Minibinder design against a Mesorhizobium winged helix-turn-helix regulator

The target was a winged helix-turn-helix transcriptional regulator from an unclassified Mesorhizobium.

Target sequence: MLPCRICGRSTVVALAEEDRSEKLPSYAASAAGLLAAMGNEKRLLSLFIMAKGEIRVRDLAFRVGLSQPALSQHLVMLRKFDLVAKRRERNTTFYSCTDRALKLIQLLERWVENDMLSDLNP

Starting binder: YFFENFEDEDDYAYAMFDAIDGRLPRMPEEQQRIARRYLRRFLDDDDDDIRDLAEYYLRKYFA

The predicted pose of the binder on its target:
């Protein structure tokens, strides 16, 4: 640790960052969190299903093979990152993908096209 | 367990259901009483799925 002659402290982190003309993505932590939220098979399956149309919690849970409470915990995570939205119609709550999720799903489909297309007809 | 500060009452209901499933009889009596009280409130919830689960858990643990 080299002493800082300007401030008289041993912290030199600010000096090491002086050559930051080369931009590191300031959003790296947020992007990592978003990718971690999507990095679960049940959450991805849920997103793919919701991308095709809104769906109630009961039906989505059945399709992805989870209990409703377990699915709801995944939906909380997805909603935290603005990947799903919910709306109430009378006594039924429906979930759907946000625009953000639709764009991400489209990208993923292009990268893993064969695997994702094979899941459309189980 | 503890009931986090949820913005969404539906999220709170599902979190409670997940916490008590398979566990409620082993919880302290005070927590069982609190859970029963919330389950009875959820019988009047606007969401059909939440009402059905509240009825299910009341029958399962307190019938």
């Amino acid at each position: 640790m080299l002493p800082c002659r300007i401030c008289g402290r041993s912290t030199v982190v600010a000096l090491a960052e002086e050559d930051r003309s080369e931009k590191l993505p300031s959003y790296a932590a947020s992007a990592a969190g978003l990718l971690a939220a999507m990095g679960n098979e049940k959450r991805l399956l849920s997103l793919f299903i919701m991308a095709k149309g809104e769906i109630r919690v009961r039906d989505l849970a059945f399709r992805v093979g989870l209990s409703q409470p377990a699915l709801s915990q995944h939906l909380v995570m997805l909603r935290k990152f603005d990947l799903v939205a919910k709306r109430r119609e009378r006594n039924t709550t429906f979930y759907s993908c946000t625009d953000r999720a639709l764009k991400l799903i489209q990208l993923l489909e292009r990268w893993v096209e064969n695997d994702m297309l094979s899941d459309l007809n189980p | 367990y503890f009931f986090e500060n949820f913005e969404d009452e539906d999220d709170y209901a599902y979190a409670m259901f997940d916490a008590i499933d398979g566990r409620l009889p082993r919880m302290p009596e005070e927590q069982q009483r609190i859970a029963r009280r919330y389950l009875r409130r959820f019988l009047d919830d606007d969401d059909d799925d939440i009402r059905d689960l509240a009825e299910y858990y009341l029958r399962k643990y307190f019938a």

All structures and effects on binding described here came from computation, and none was measured in an experiment.

Variant 1. D8N made the binder far less likely to bind, by the model, than the starting design. D8 sat in a loop just before the binder's first helix and formed a salt bridge with target K86. Asparagine is nearly the same size but neutral, and with it the binder could not be placed reliably on the target. That pointed to a need for the negative charge.

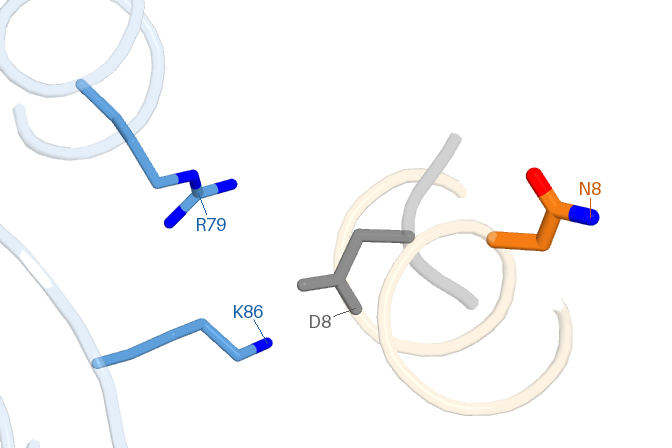
D8N overlaid on the earlier pose near target R79 and K86, with the old side chain in gray, the new one in orange and target residues in blue. In every panel, a dashed line is a polar contact in that particular model; a bond that most other predictions lack is treated as absent in the text.

Variant 2. Y14V was predicted to weaken binding severely. From the first helix, Y14 had lain against target Q68, P69 and S72, and the valine variant had no dependable binding mode. A short, branched side chain probably could not cover the surface that the ring had covered.

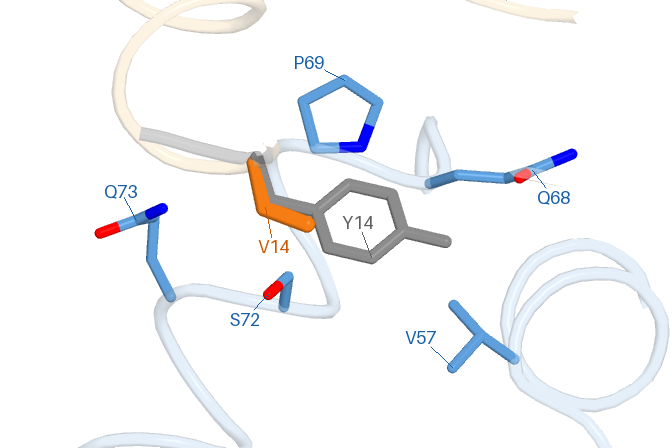
Y14V overlaid on the earlier pose, with target V57, Q68, P69, S72 and Q73.

Variant 3. Y14F with D18Q was far inferior to the running best by the score. Both positions lay in the first helix, with Y14 against target Q68, P69 and S72, and D18 against P69. The swaps removed a hydroxyl and a negative charge, and the modelled complex became uncertain. Either loss, or both, could have been responsible.

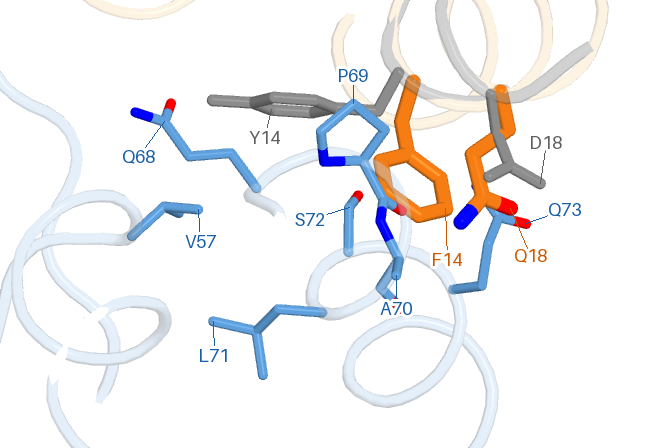
Y14F and D18Q overlaid on the earlier pose, beside target Q68, P69, S72 and Q73.

Variant 4. For D11W, the predicted effect was strongly negative. D11, in the first helix, had touched target V76 and paired with R79. Tryptophan might suit a valine neighbor, but it cannot form that salt bridge and needs much more room. No trustworthy arrangement emerged, perhaps for both reasons.

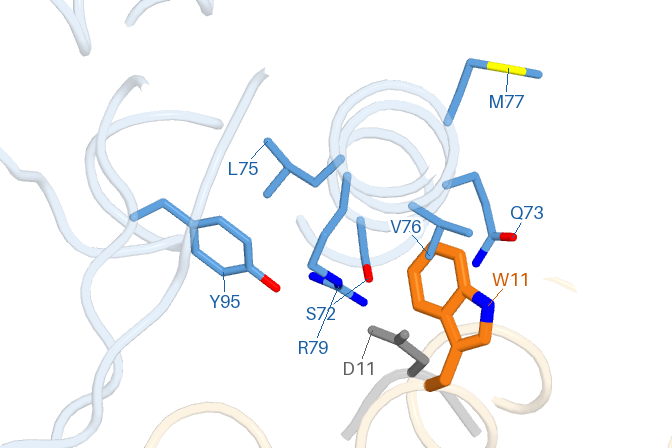
D11W overlaid on the earlier pose, among target residues including S72, V76, R79 and Y95.

Variant 5. With D49Y, the design was much less likely to bind, by the model. D49, in the binder's third helix, had formed salt bridges with target R56 and R58. The tyrosine variant could not be docked with any certainty, which suggested that a neutral ring was a poor substitute for an acid beside these arginines.

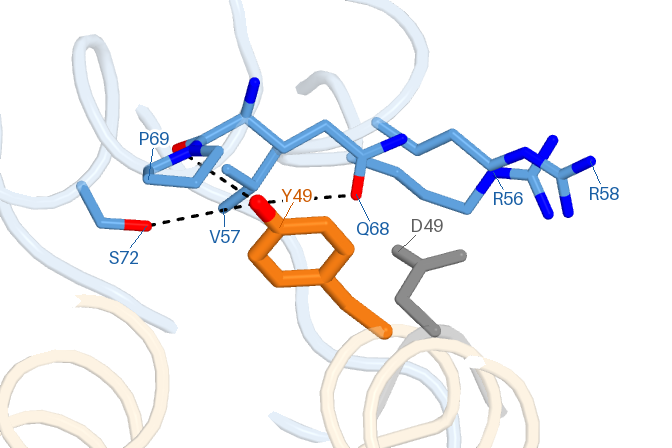
D49Y with target R56, V57, R58, Q68, P69 and S72.

Variant 6. D10E left predicted binding about the same. In the first helix, the longer glutamate kept aspartate's salt bridges with target K86 and R88, so the position appeared to tolerate either acid. Elsewhere, binder D46 lost a backbone hydrogen bond to target N91. The swap was not kept, and the starting design remained the running best.

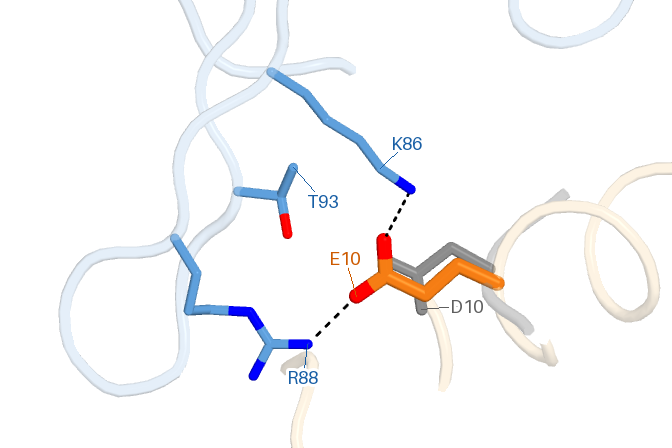
D10E with target K86, R88 and T93.

Variant 7. D52I was predicted to weaken binding sharply. D52 had reached from the third helix to form a salt bridge with target R58, and with isoleucine the binder's placement was unresolved. A hydrophobic side chain presumably offered too little to this charged part of the target.

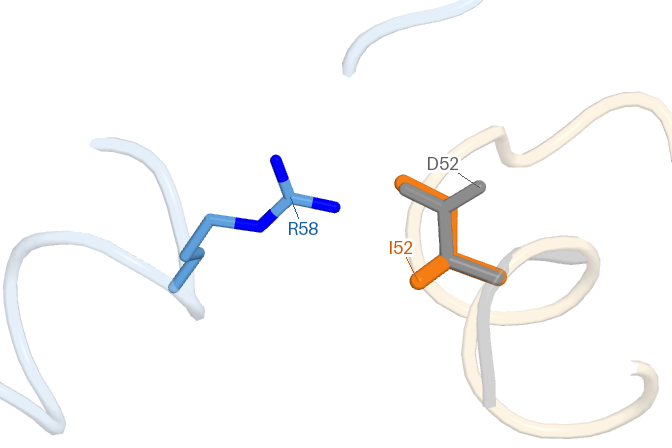
D52I overlaid on the earlier pose, next to target R58.

Variant 8. D11N and D47L together had a large negative predicted effect. D11 had contacted target V76 and R79, while D47, in the loop before the third helix, had hydrogen-bonded to target T93. The model gave no reliable complex. Losing the charge at position 11 was a possible cause, consistent with D11W, but this variant could not separate its swaps.

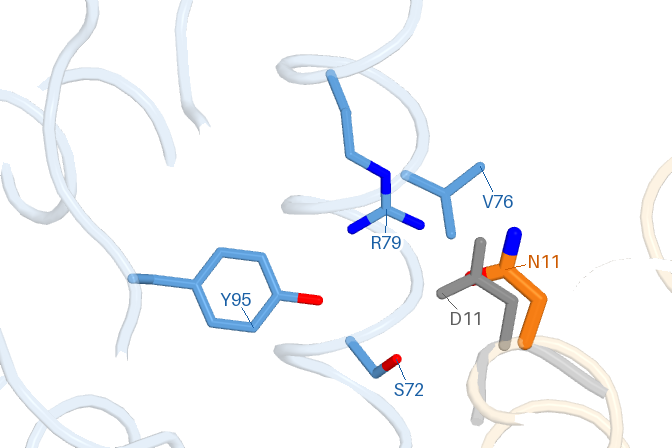
D11N overlaid on the earlier pose, with target S72, V76, R79 and Y95.

Variant 9. By the score, A15F was greatly inferior. A15, in the first helix, had only grazed target Q73, so there was little contact to lose, yet the phenylalanine variant found no convincing fit. The ring may have been too large for the gap between the two proteins.

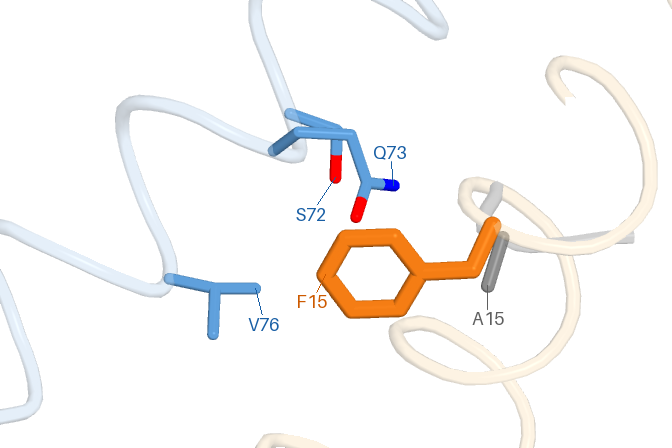
A15F overlaid on the earlier pose, facing target S72, Q73 and V76.

Variant 10. D49Q left the binder far less likely to bind, by the model. Glutamine can hydrogen-bond to arginine, but it lacks the charge with which D49 had engaged target R56 and R58, and the docking was again uncertain. Since a polar amide and an aromatic ring both fared badly here, the acid itself seemed to matter.

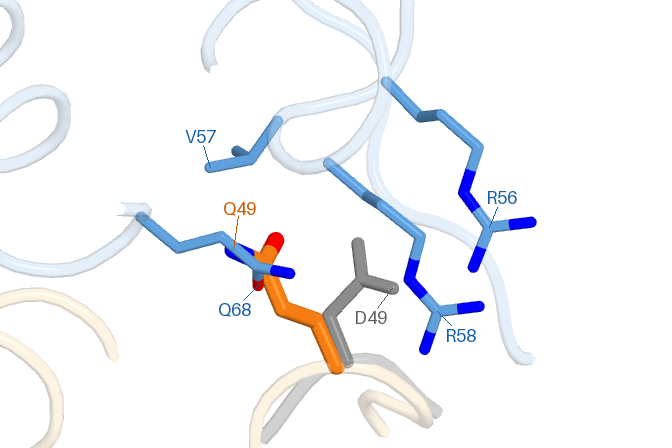
D49Q overlaid on the earlier pose, with target R56, V57, R58 and Q68.

Variant 11. The predicted effect of D48W was negative, though less drastic than that of D49Q. At the start of the third helix, D48 had rested against target N91 and shared a backbone-to-backbone hydrogen bond with it. Such a bond needs no particular side chain, but the variant had no well-defined binding mode. Tryptophan may have hindered the close approach of the backbones or destabilized the start of the helix, where aspartate is often favorable.

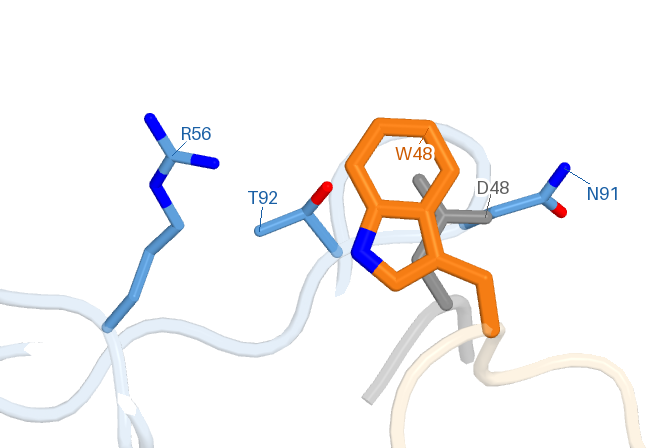
D48W with target R56, N91 and T92.

Variant 12. F17M was predicted to strengthen binding, and the variant became the running best. Methionine leaned from the first helix onto target P69, just as phenylalanine had. The unchanged contact did not explain the gain, although a flexible hydrophobic chain might fit the proline more easily than a rigid ring.

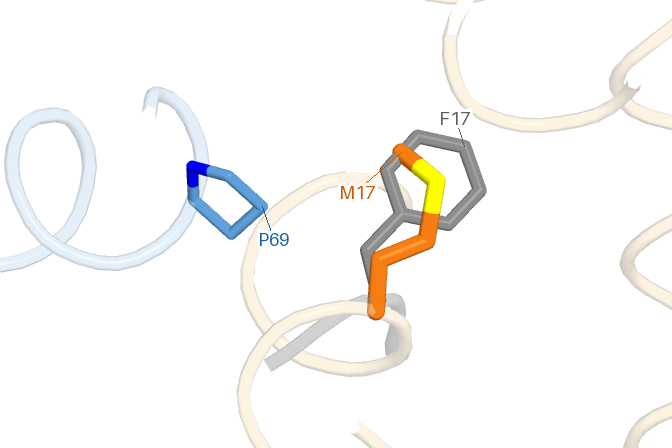
F17M against target P69.

Variant 13. L53N, added to the F17M design, was superior by the score and was carried forward. In the third helix, leucine had packed against target Q68 and P69. Asparagine gave up P69 but stayed against Q68 and hydrogen-bonded to it, while binder Y57 came into contact with P69. The gain plausibly came from giving the glutamine a polar partner while keeping the proline covered.

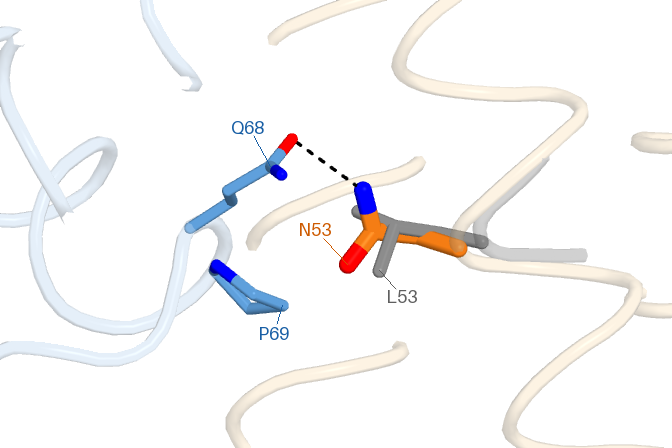
L53N with target Q68 and P69.

Variant 14. F3M was predicted to weaken binding and was dropped. In the running best, F3 lay in the N-terminal loop against target K80, whereas methionine made no lasting contact, and the binder shifted. Binder D11 lost target V76 and K86, and binder Y14 left target Q68. New contacts, from binder D10, Y14 and D48 to target K86, V76 and T92 respectively, apparently did not compensate. The ring may have helped hold the binder in position.

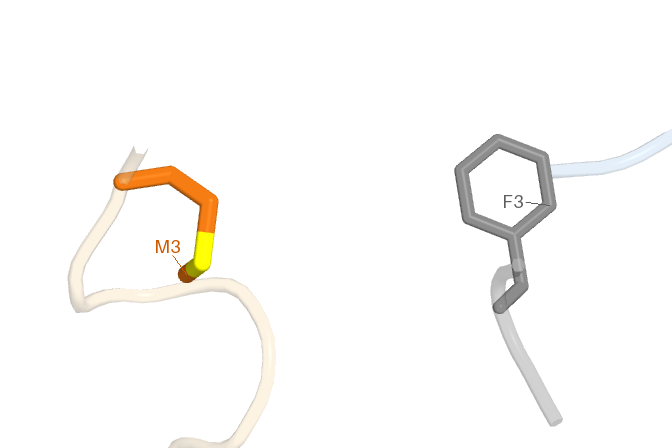
F3M with the old binder overlaid on the new pose, and no target residue near enough to be drawn.

Variant 15. D10E with D47L made the design more likely to bind, by the model, and gave a new running best. D10, by then paired only with target R88, became a glutamate that paired with K86 and both touched and hydrogen-bonded to T93. Position 47 gave up its own hydrogen bond to T93, and the leucine settled against target R88, N91 and T92. Binder D46 gained a salt bridge with target R88 and binder Y14 a hydrogen bond to target Q68, while the packing of binder D48 against N91 was lost. The swaps may have been complementary, with E10 taking over T93 as L47 added nonpolar contact. D10E alone had made little difference, but in an earlier background, so neither swap could be credited separately. The result also made D11N the likelier cause of the drop in variant 8.

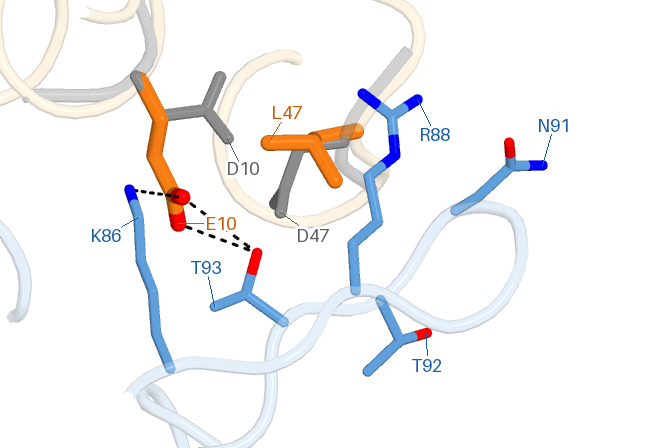
D47L and D10E with target K86, R88, N91, T92 and T93.

Variant 16. For N53R, the predicted effect was heavily negative, and the swap was discarded. N53 had touched and hydrogen-bonded to target Q68, and with arginine the binder had no credible placement. Leucine and asparagine had both been accommodated here, so the likely trouble was arginine's length, or its positive charge near an already basic surface.

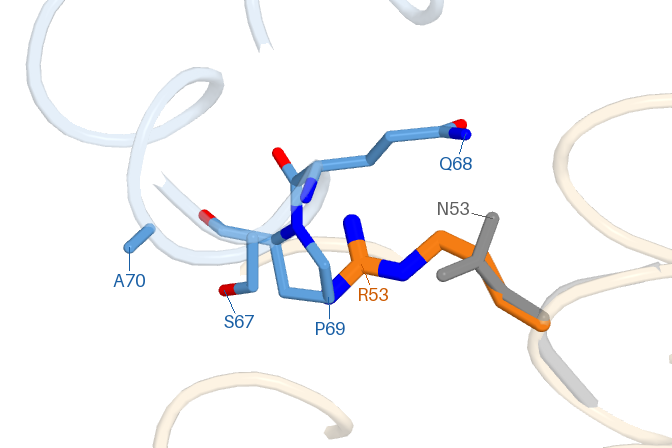
N53R overlaid on the earlier pose, with target S67, Q68, P69 and A70.

The best design overall was variant 15, which carried D10E, F17M, D47L and L53N and was far superior to the start by the score. Its interface was modelled with confidence.

Final binder: YFFENFEDEEDYAYAMMDAIDGRLPRMPEEQQRIARRYLRRFLDDDLDDIRDNAEYYLRKYFA

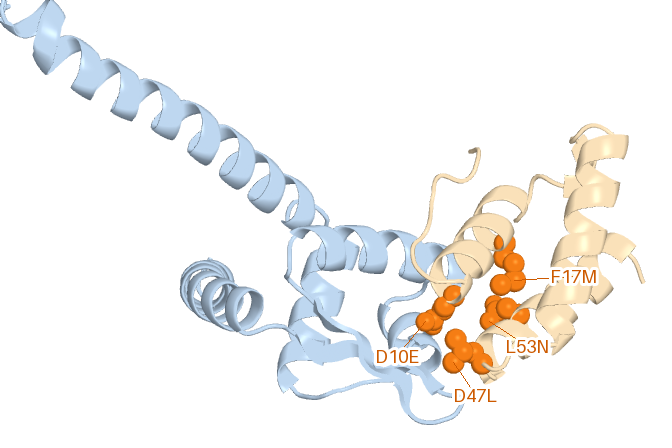
The final complex, with the target in pale blue, the binder in pale orange and side chains that differ from the start as orange spheres.

Against this target, the predictions favored acids facing the basic residues: binder D8 and D11 toward target R79 and K86, E10 toward K86 and T93, D46 toward R88, and D49 toward R56. D52 also appeared worth keeping, although its salt bridge with target R58 was not among the final contacts. Around target Q68 and P69, they favored a mixture of packing and hydrogen bonding, with binder Y14 and N53 bonding to the glutamine and M17, D18 and Y57 covering the proline. At target N91, they favored the backbone bond from binder D48, with the nonpolar L47 alongside when paired with E10. They disfavored neutral replacements for binder D8, D11, D49 and D52, large rings at positions 11, 15 and 48, valine at 14, methionine at 3 and arginine at 53.